This site on a bacterial DUF5615 domain-containing protein mixes exposed hydrocarbon with charged side chains, most of them acidic, across helices, loops and a strand. A binder has to cover the nonpolar surface while making up for any water it strips from the polar groups.

Target sequence: MAIALYMDVHVPQAITDQLRRRGIDVLTAIEDSSAELTDEALLERASSLGRVLFTQDIRFKALAEDWQRQERPFAGLIFGHQLGGTLGQFVKDLELIALASESEEWLNVVDYLPF

Starting nanobody (VHH): EVQLVESGGRLVRTGGSLRLSCAASGFKFPIGVDGWFRQAPGKEREVVAAIRVINGNTWHADFVKGRFTISRDNAKNTVYLQMNSLKPEDTAVYYCAAGPNWRTLRVFDGAYWGQGTQVTVSS

This is the structural model for those sequences.
């Protein structure tokens, strides 16, 4: 149905909580016992679970873009700069993505919020 | 040629209802996602609702939740927006958009848009 999300370690818990109240399937790196992984390992972990990763770290976005250039597969990454939108805007946009997208659309894709 | 034609916009009183329609024709690929957007004078265009064609999943913006409902008639290739309990702040030009997926409905990613239909809600 809706796509499932994977939240980077530093994503505010309020975003995760609000998405879950809206019925979106969200797993955090902390809950997945992956808080100590490198960004590369974290992207691999999210991808192995078939989850689209959300991060607010521009260096993580750059890593995923490097994977695109290498043709290294991943399940998708969404970047939202912490100064680029409110928590509510990120919740709205992530909910829309989860409900209006399918996993295949996100394979090897890097995109950004807000819309 | 590809066309999206909105209809149904008019003047209504606060608390009233309208149904907007958007008929699609000329597409060379299956439409995957339809959306309704609106733009009030002096404001940026904002997404109101979206629907995924294959599974019927819908999304509605918080400011219209419980009042507006997006739906689709796949046989007619037509998307609708049922608008209830209208408020003056709903006054805007309403646009429909269509594309193969949500990512293409972003303004600069090749979505197809209609010309818009004016909805005006008076006191």
């Amino acid at each position: 149905m809706a796509i499932a999300l994977y939240m980077d370690v530093h994503v505010p818990q309020a975003i995760t909580d609000q998405l879950r109240r809206r019925g979106i399937d969200v797993l955090t790196a902390i809950e997945d016992s992956s808080a100590e992984l490198t960004d590369e390992a974290l992207l691999e972990r999210a991808s192995s679970l078939g989850r689209v990763l959300f991060t607010q770290d521009i260096r993580f976005k750059a890593l995923a873009e490097d994977w695109q250039r290498q043709e290294r597969p991943f399940a998708g990454l969404i970047f939202g700069h912490q100064l680029g939108g409110t928590l509510g805007q990120f919740v709205k946009d992530l909910e829309l993505i989860a409900l209006a997208s399918e996993s295949e659309e996100w394979l090897n894709v890097v995109d950004y919020l807000p819309f | 040629e590809v066309q999206l034609v909105e209809s149904g916009g008019r003047l209504v009183r606060t608390g009233g209802s309208l149904r907007l329609s958007c008929a699609a024709s000329g597409f060379k690929f299956p439409i995957g996602v339809d959306g309704w957007f609106r733009q009030a004078p002096g404001k940026e265009r904002e997404v109101v609702a979206a629907i995924r064609v294959i599974n019927g999943n819908t999304w509605h913006a918080d400011f219209v939740k419980g009042r507006f409902t997006i739906s689709r008639d796949n046989a007619k290739n037509t998307v609708y927006l049922q608008m209830n309990s209208l408020k003056p702040e709903d006054t805007a030009v309403y646009y429909c958009a269509a594309g193969p997926n949500w990512r293409t409905l972003r303004v600069f990613d090749g979505a197809y848009w209609g010309q818009g239909t004016q909805v005006t809600v008076s006191s």

All structures and binding effects here come from computational prediction, and none is measured. Numbering runs sequentially along each chain, not by an antibody scheme. Each mutant is made from the reference, the best binder so far, and compared with it.

## Mutant 1

The binder with W to I at position 102, in CDR3, is predicted to be a far stronger hit than the starting reference. Both side chains lie against target L96, A100 and F115, so I infer that compact, branched isoleucine fits this nonpolar patch better. Next door, binder R103 gains a hydrogen bond to the target E105 backbone and trades its salt bridge with D111 for packing. This mutant becomes the reference.

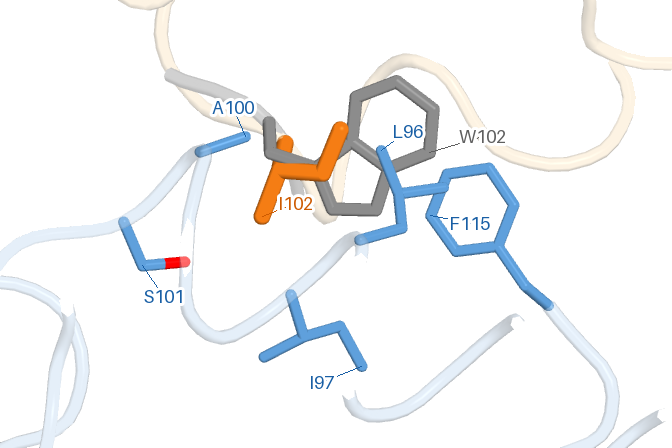
W to I at position 102, with the old side chain gray, the new one orange, and target residues including L96, A100 and F115 blue. These views use one predicted model apiece and draw its polar contacts as dashes; a bond that most other predictions lack is treated as absent in the text.

## Mutant 2

As I read the prediction, W to N at position 59, in CDR2, is a large loss for binding. Tryptophan covers target helix residues K92, E95, L96 and L99 and hydrogen-bonds to E95. The mutant cannot be placed reliably, probably because a small amide cannot replace that broad surface.

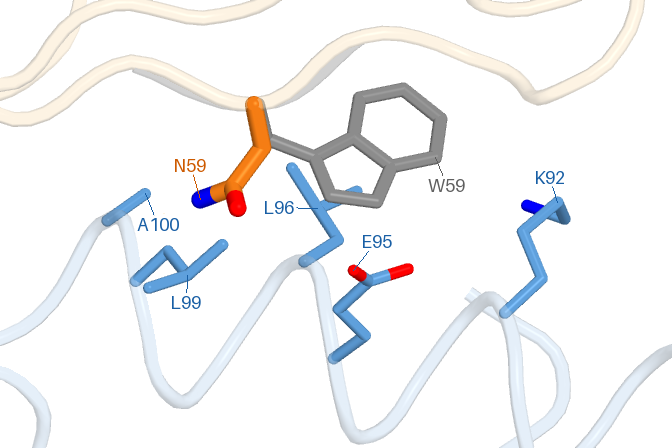
W to N at position 59, overlaid on the earlier pose beside target K92, E95, L96 and L99.

## Mutant 3

The binder bearing I to M at position 102 is expected to engage the target far less tightly than the reference does. Methionine reaches the same target residues, L96, A100 and F115, so the contacts do not explain the drop. Its flexible, unbranched chain may cost more to hold in place.

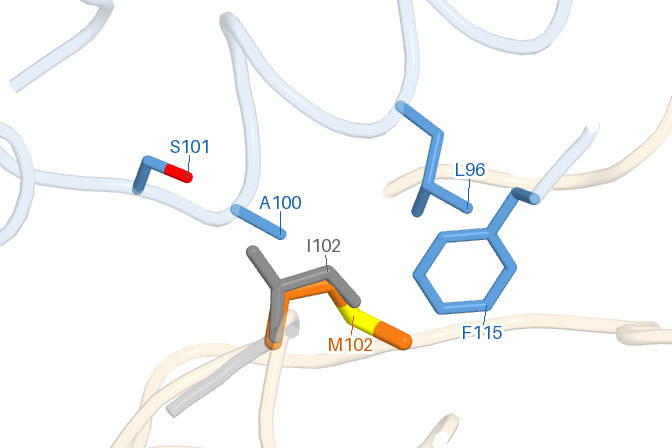
I to M at position 102, with target L96, A100 and F115.

## Mutant 4

With N to D at position 57, in CDR2, the binder is a far weaker predicted hit than the reference. Asparagine hydrogen-bonds to the target L99 backbone, whereas aspartate only grazes M1 and L99. Losing the amide donor plausibly outweighs gains elsewhere, including a bond from binder R52 to the target A100 backbone.

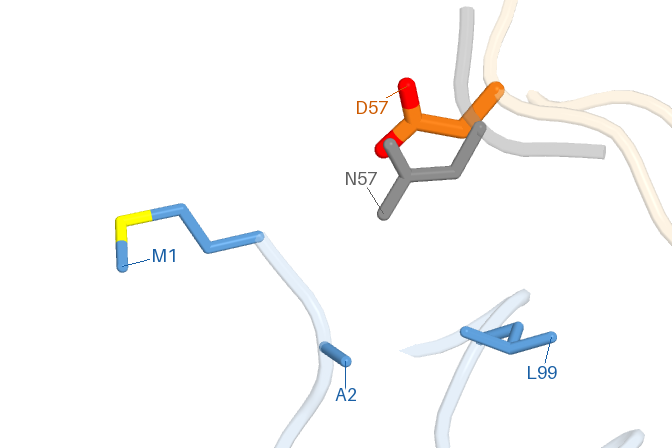
N to D at position 57, with target M1, A2 and L99.

## Mutant 5

I read R to L at position 52 plus N to L at position 57 as a large computed loss for binding. In the reference, CDR2 residue R52 rests on target A100 and forms a salt bridge with E105, while binder N57 bonds to the target L99 backbone. Leucines can make neither polar link, and no dependable pose emerges. I cannot divide the blame between them.

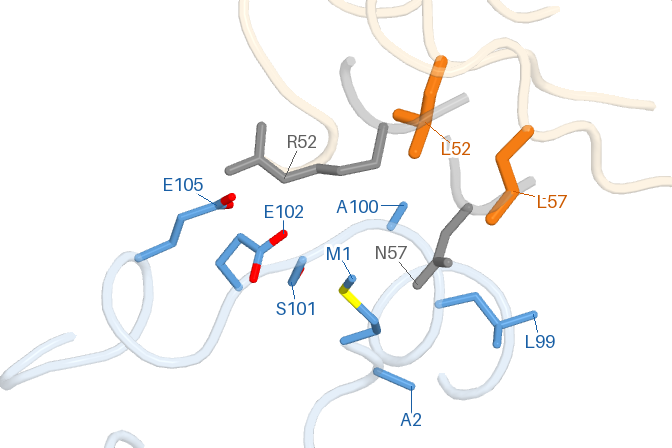
R to L at position 52 and N to L at position 57, with target L99, A100 and E105.

## Mutant 6

The binder bearing T to L at position 58 and R to E at position 106 is predicted to engage far less tightly than the reference. Its placement is uncertain. T58 in CDR2 only brushes target L99, but R106 in CDR3 pairs with target D111, bonds to the Y112 backbone and lies against F115. I suspect repulsion between the new glutamate and D111, though neither substitution is tested alone.

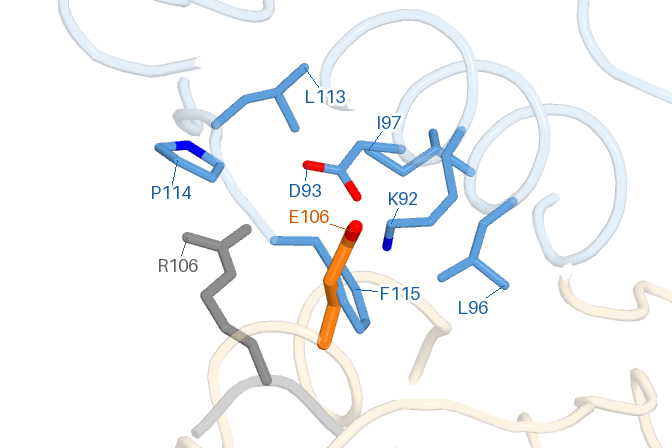
R to E at position 106, overlaid on the earlier pose near target L96, P114 and F115.

## Mutant 7

The binder with R to L at position 106 is a weaker modelled hit than the reference. Leucine contacts target L96 and F115 but gives up the D111 salt bridge and the Y112 backbone bond. Binder R103 picks up a salt bridge to D111 while losing target V109 and the E105 backbone, and binder I102 leaves F115. Nonpolar contact apparently does not repay these losses.

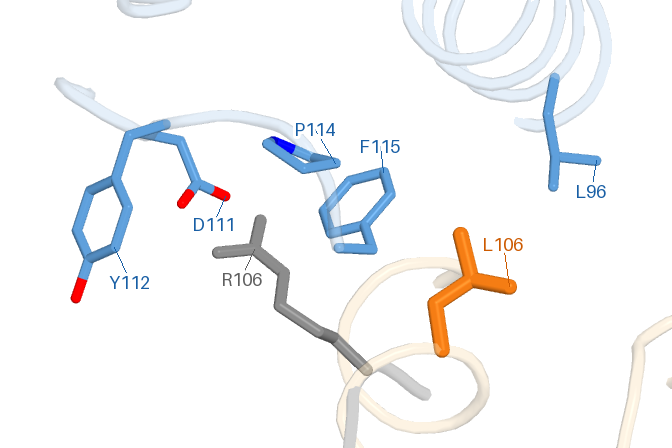
R to L at position 106, with target L96, D111, Y112 and F115.

## Mutant 8

To my eye, N to W at position 57 is a large predicted loss for binding. The reference's hydrogen bond to the target L99 backbone gives way to a model with no settled binding position. The indole is probably too bulky to sit where the amide does.

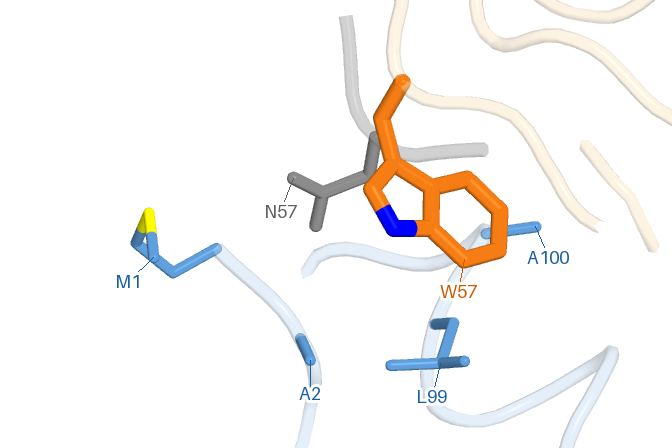
N to W at position 57, with target M1, L99 and A100.

## Mutant 9

The binder bearing V to L at position 33, in CDR1, is computed to engage less tightly than the reference. Valine scarcely reaches target A100. Leucine presses against it, but binder I102 loses its own contact there, suggesting that the two compete for space.

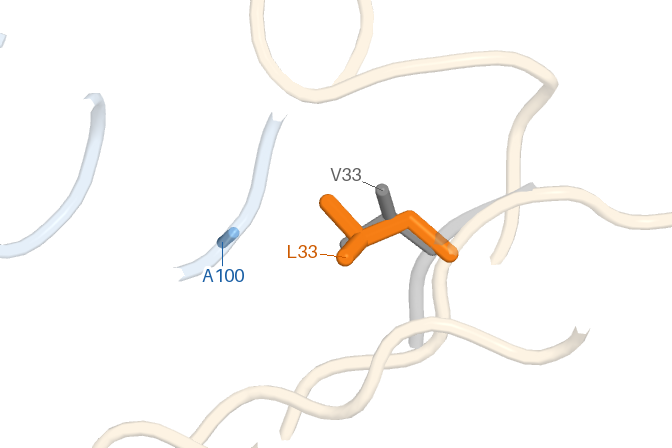
V to L at position 33, with target A100.

## Mutant 10

With N to H at position 101, in CDR3, the binder is predicted to be a hit comparable to the reference. Histidine turns a glancing contact with target E105 into packing, and binder framework residues F37 and V47 meet target F115 and L96, respectively. The added contact brings no clear benefit, so the reference stands.

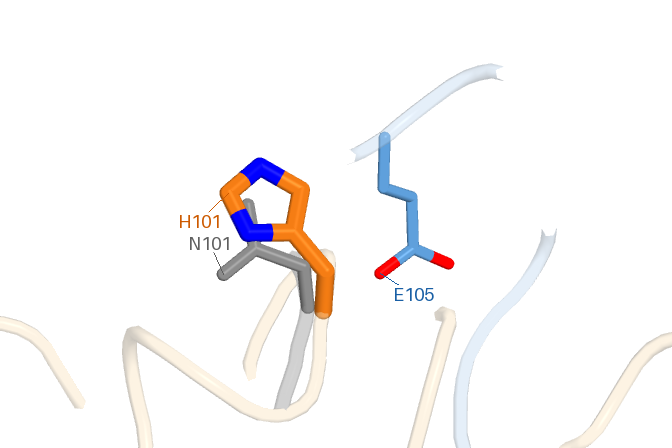
N to H at position 101, with target E105.

## Mutant 11

The way I see it, N to S at position 55 with R to K at position 106 is a modelled gain for binding. In CDR2, serine drops asparagine's hydrogen bond to target E102. Lysine keeps arginine's links to target D111, Y112 and F115. Binder F37 and V47 close onto F115, and binder N101 onto target E105. The slimmer cation may allow closer seating, but the credit belongs to the pair, and both carry forward.

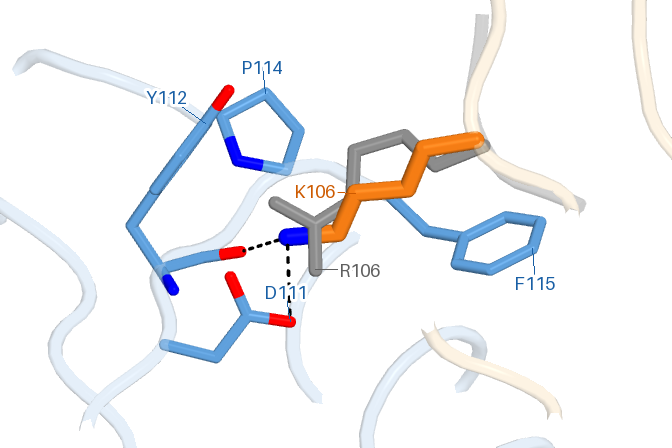
R to K at position 106, with target D111, Y112 and F115.

## Mutant 12

The binder bearing R to N at position 52 is expected to engage more tightly than the reference. Asparagine gives up the salt bridge to target E105, stays against A100 and adds a hydrogen bond to its backbone. A short side chain bonded to the main chain may be worth more here than a flexible ion pair. This is the new reference.

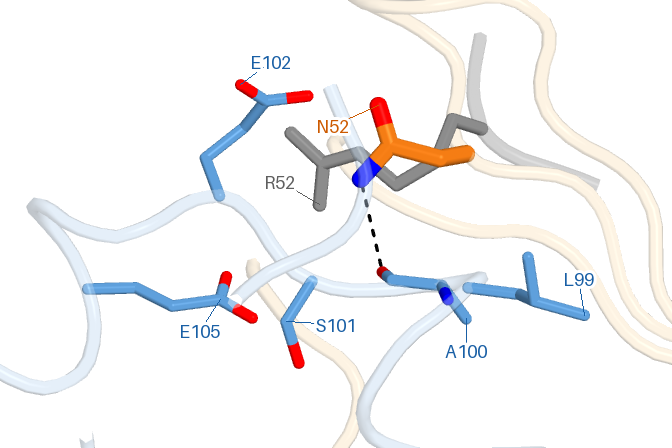
R to N at position 52, with target A100 and E105.

## Mutant 13

The binder with I to V at position 102 and L to Q at position 105, both in CDR3, is a far weaker computed hit than the reference. Valine retains target L96, A100 and F115, while glutamine loses leucine's faint touch on F115. Binder F37 also parts from F115, and binder V47 from L96. Thinner hydrophobic cover could be responsible, through either substitution or both.

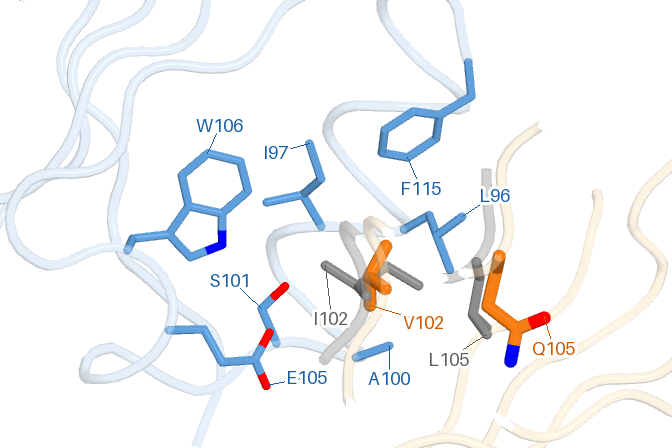
I to V at position 102 and L to Q at position 105, with target L96, A100 and F115.

## Mutant 14

I take P to L at position 100, in CDR3, to be a large predicted loss for binding. Proline has no persistent target contact, yet without it the model finds no reliable arrangement of the complex. Its ring may hold the loop in shape for the residues that follow.

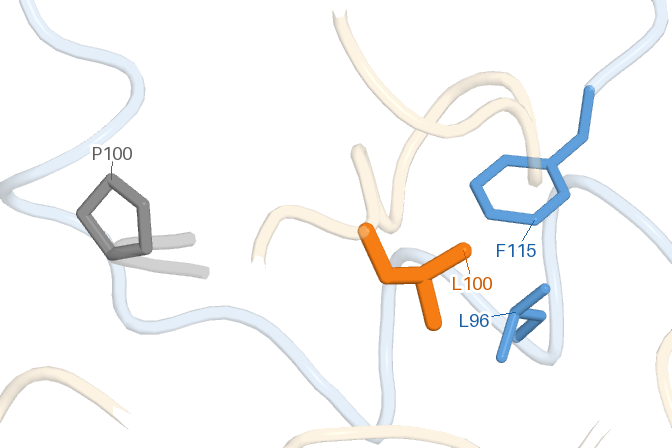
P to L at position 100, overlaid on the earlier pose near target L96 and F115.

## Mutant 15

The binder bearing I to W at position 102 is modelled as engaging far less tightly than the reference. Tryptophan keeps isoleucine's partners and adds target S101 and a backbone-mediated bond with E105. However, binder F37 leaves target F115, and binder R103 loses the target E105 backbone as it returns to a salt bridge with D111. This mirrors mutant 1 and suggests that the large ring displaces its neighbors.

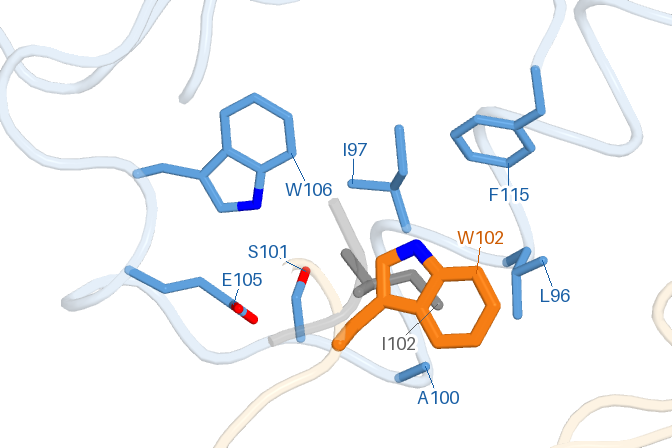
I to W at position 102, with target L96, A100, S101, E105 and F115.

## Mutant 16

With R to P at position 103, in CDR3, the binder is predicted to be a far weaker hit than the reference. Arginine lies along target W106, V109 and D111 and bonds to the E105 backbone, whereas proline keeps only W106. New hydrogen bonds from binder N52 and S55 to target E105 and E102 apparently cannot compensate, and proline may also distort the loop.

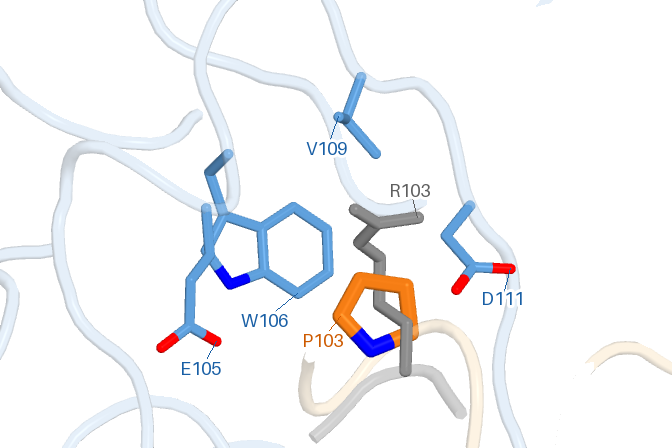
R to P at position 103, with target E105, W106, V109 and D111.

## Mutant 17

In my reading, I to T at position 102 is a computed loss for binding. Threonine keeps target L96 and A100 and hydrogen-bonds to S101 and E105, but both it and binder F37 lose target F115. Polar bonds seem a poor exchange for covering that ring, and isoleucine stays.

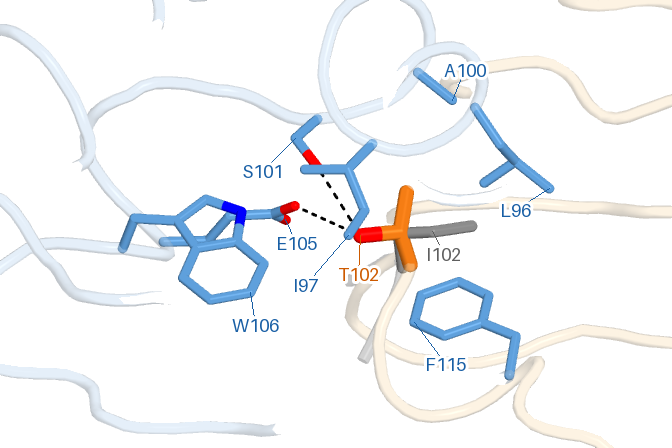
I to T at position 102, with target L96, A100, S101, E105 and F115.

## The final reference

The best design is mutant 12, carrying R to N at position 52, N to S at position 55, W to I at position 102 and R to K at position 106. Its predicted binding is far better than that of the start, and its interface is modelled with confidence.

Final sequence: EVQLVESGGRLVRTGGSLRLSCAASGFKFPIGVDGWFRQAPGKEREVVAAINVISGNTWHADFVKGRFTISRDNAKNTVYLQMNSLKPEDTAVYYCAAGPNIRTLKVFDGAYWGQGTQVTVSS

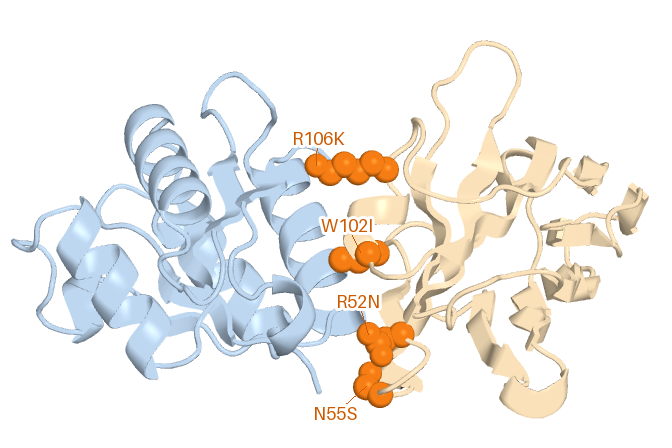
The final complex, with the target pale blue, the binder pale orange and side chains that differ from the start as orange spheres.

## What the target asks of a binder

The predictions favor a closely fitted hydrophobic center. Binder W59 spans the target helix from K92 to L99, and binder I102 covers target L96, A100 and F115, with framework F37 and V47 alongside. Isoleucine suits position 102 better than bulkier, more flexible or polar alternatives.

Around that center, they favor hydrogen bonds to the target backbone: short amides at binder positions 52 and 57 for A100 and L99, and long cations at 103 and 106 for E105 and Y112. Both cations also meet target D111. Binder D62 and K65 form salt bridges with target R22 and E95, though each also sits near a like charge and neither is tested.

The predictions disfavor a small polar residue at 59, an acid or a large ring at 57, extra bulk at 33 and loss of the positive charge at 106. They support keeping proline at 100 and keeping it out of 103, and they argue against adding contacts at the expense of the fit around target L96, A100 and F115.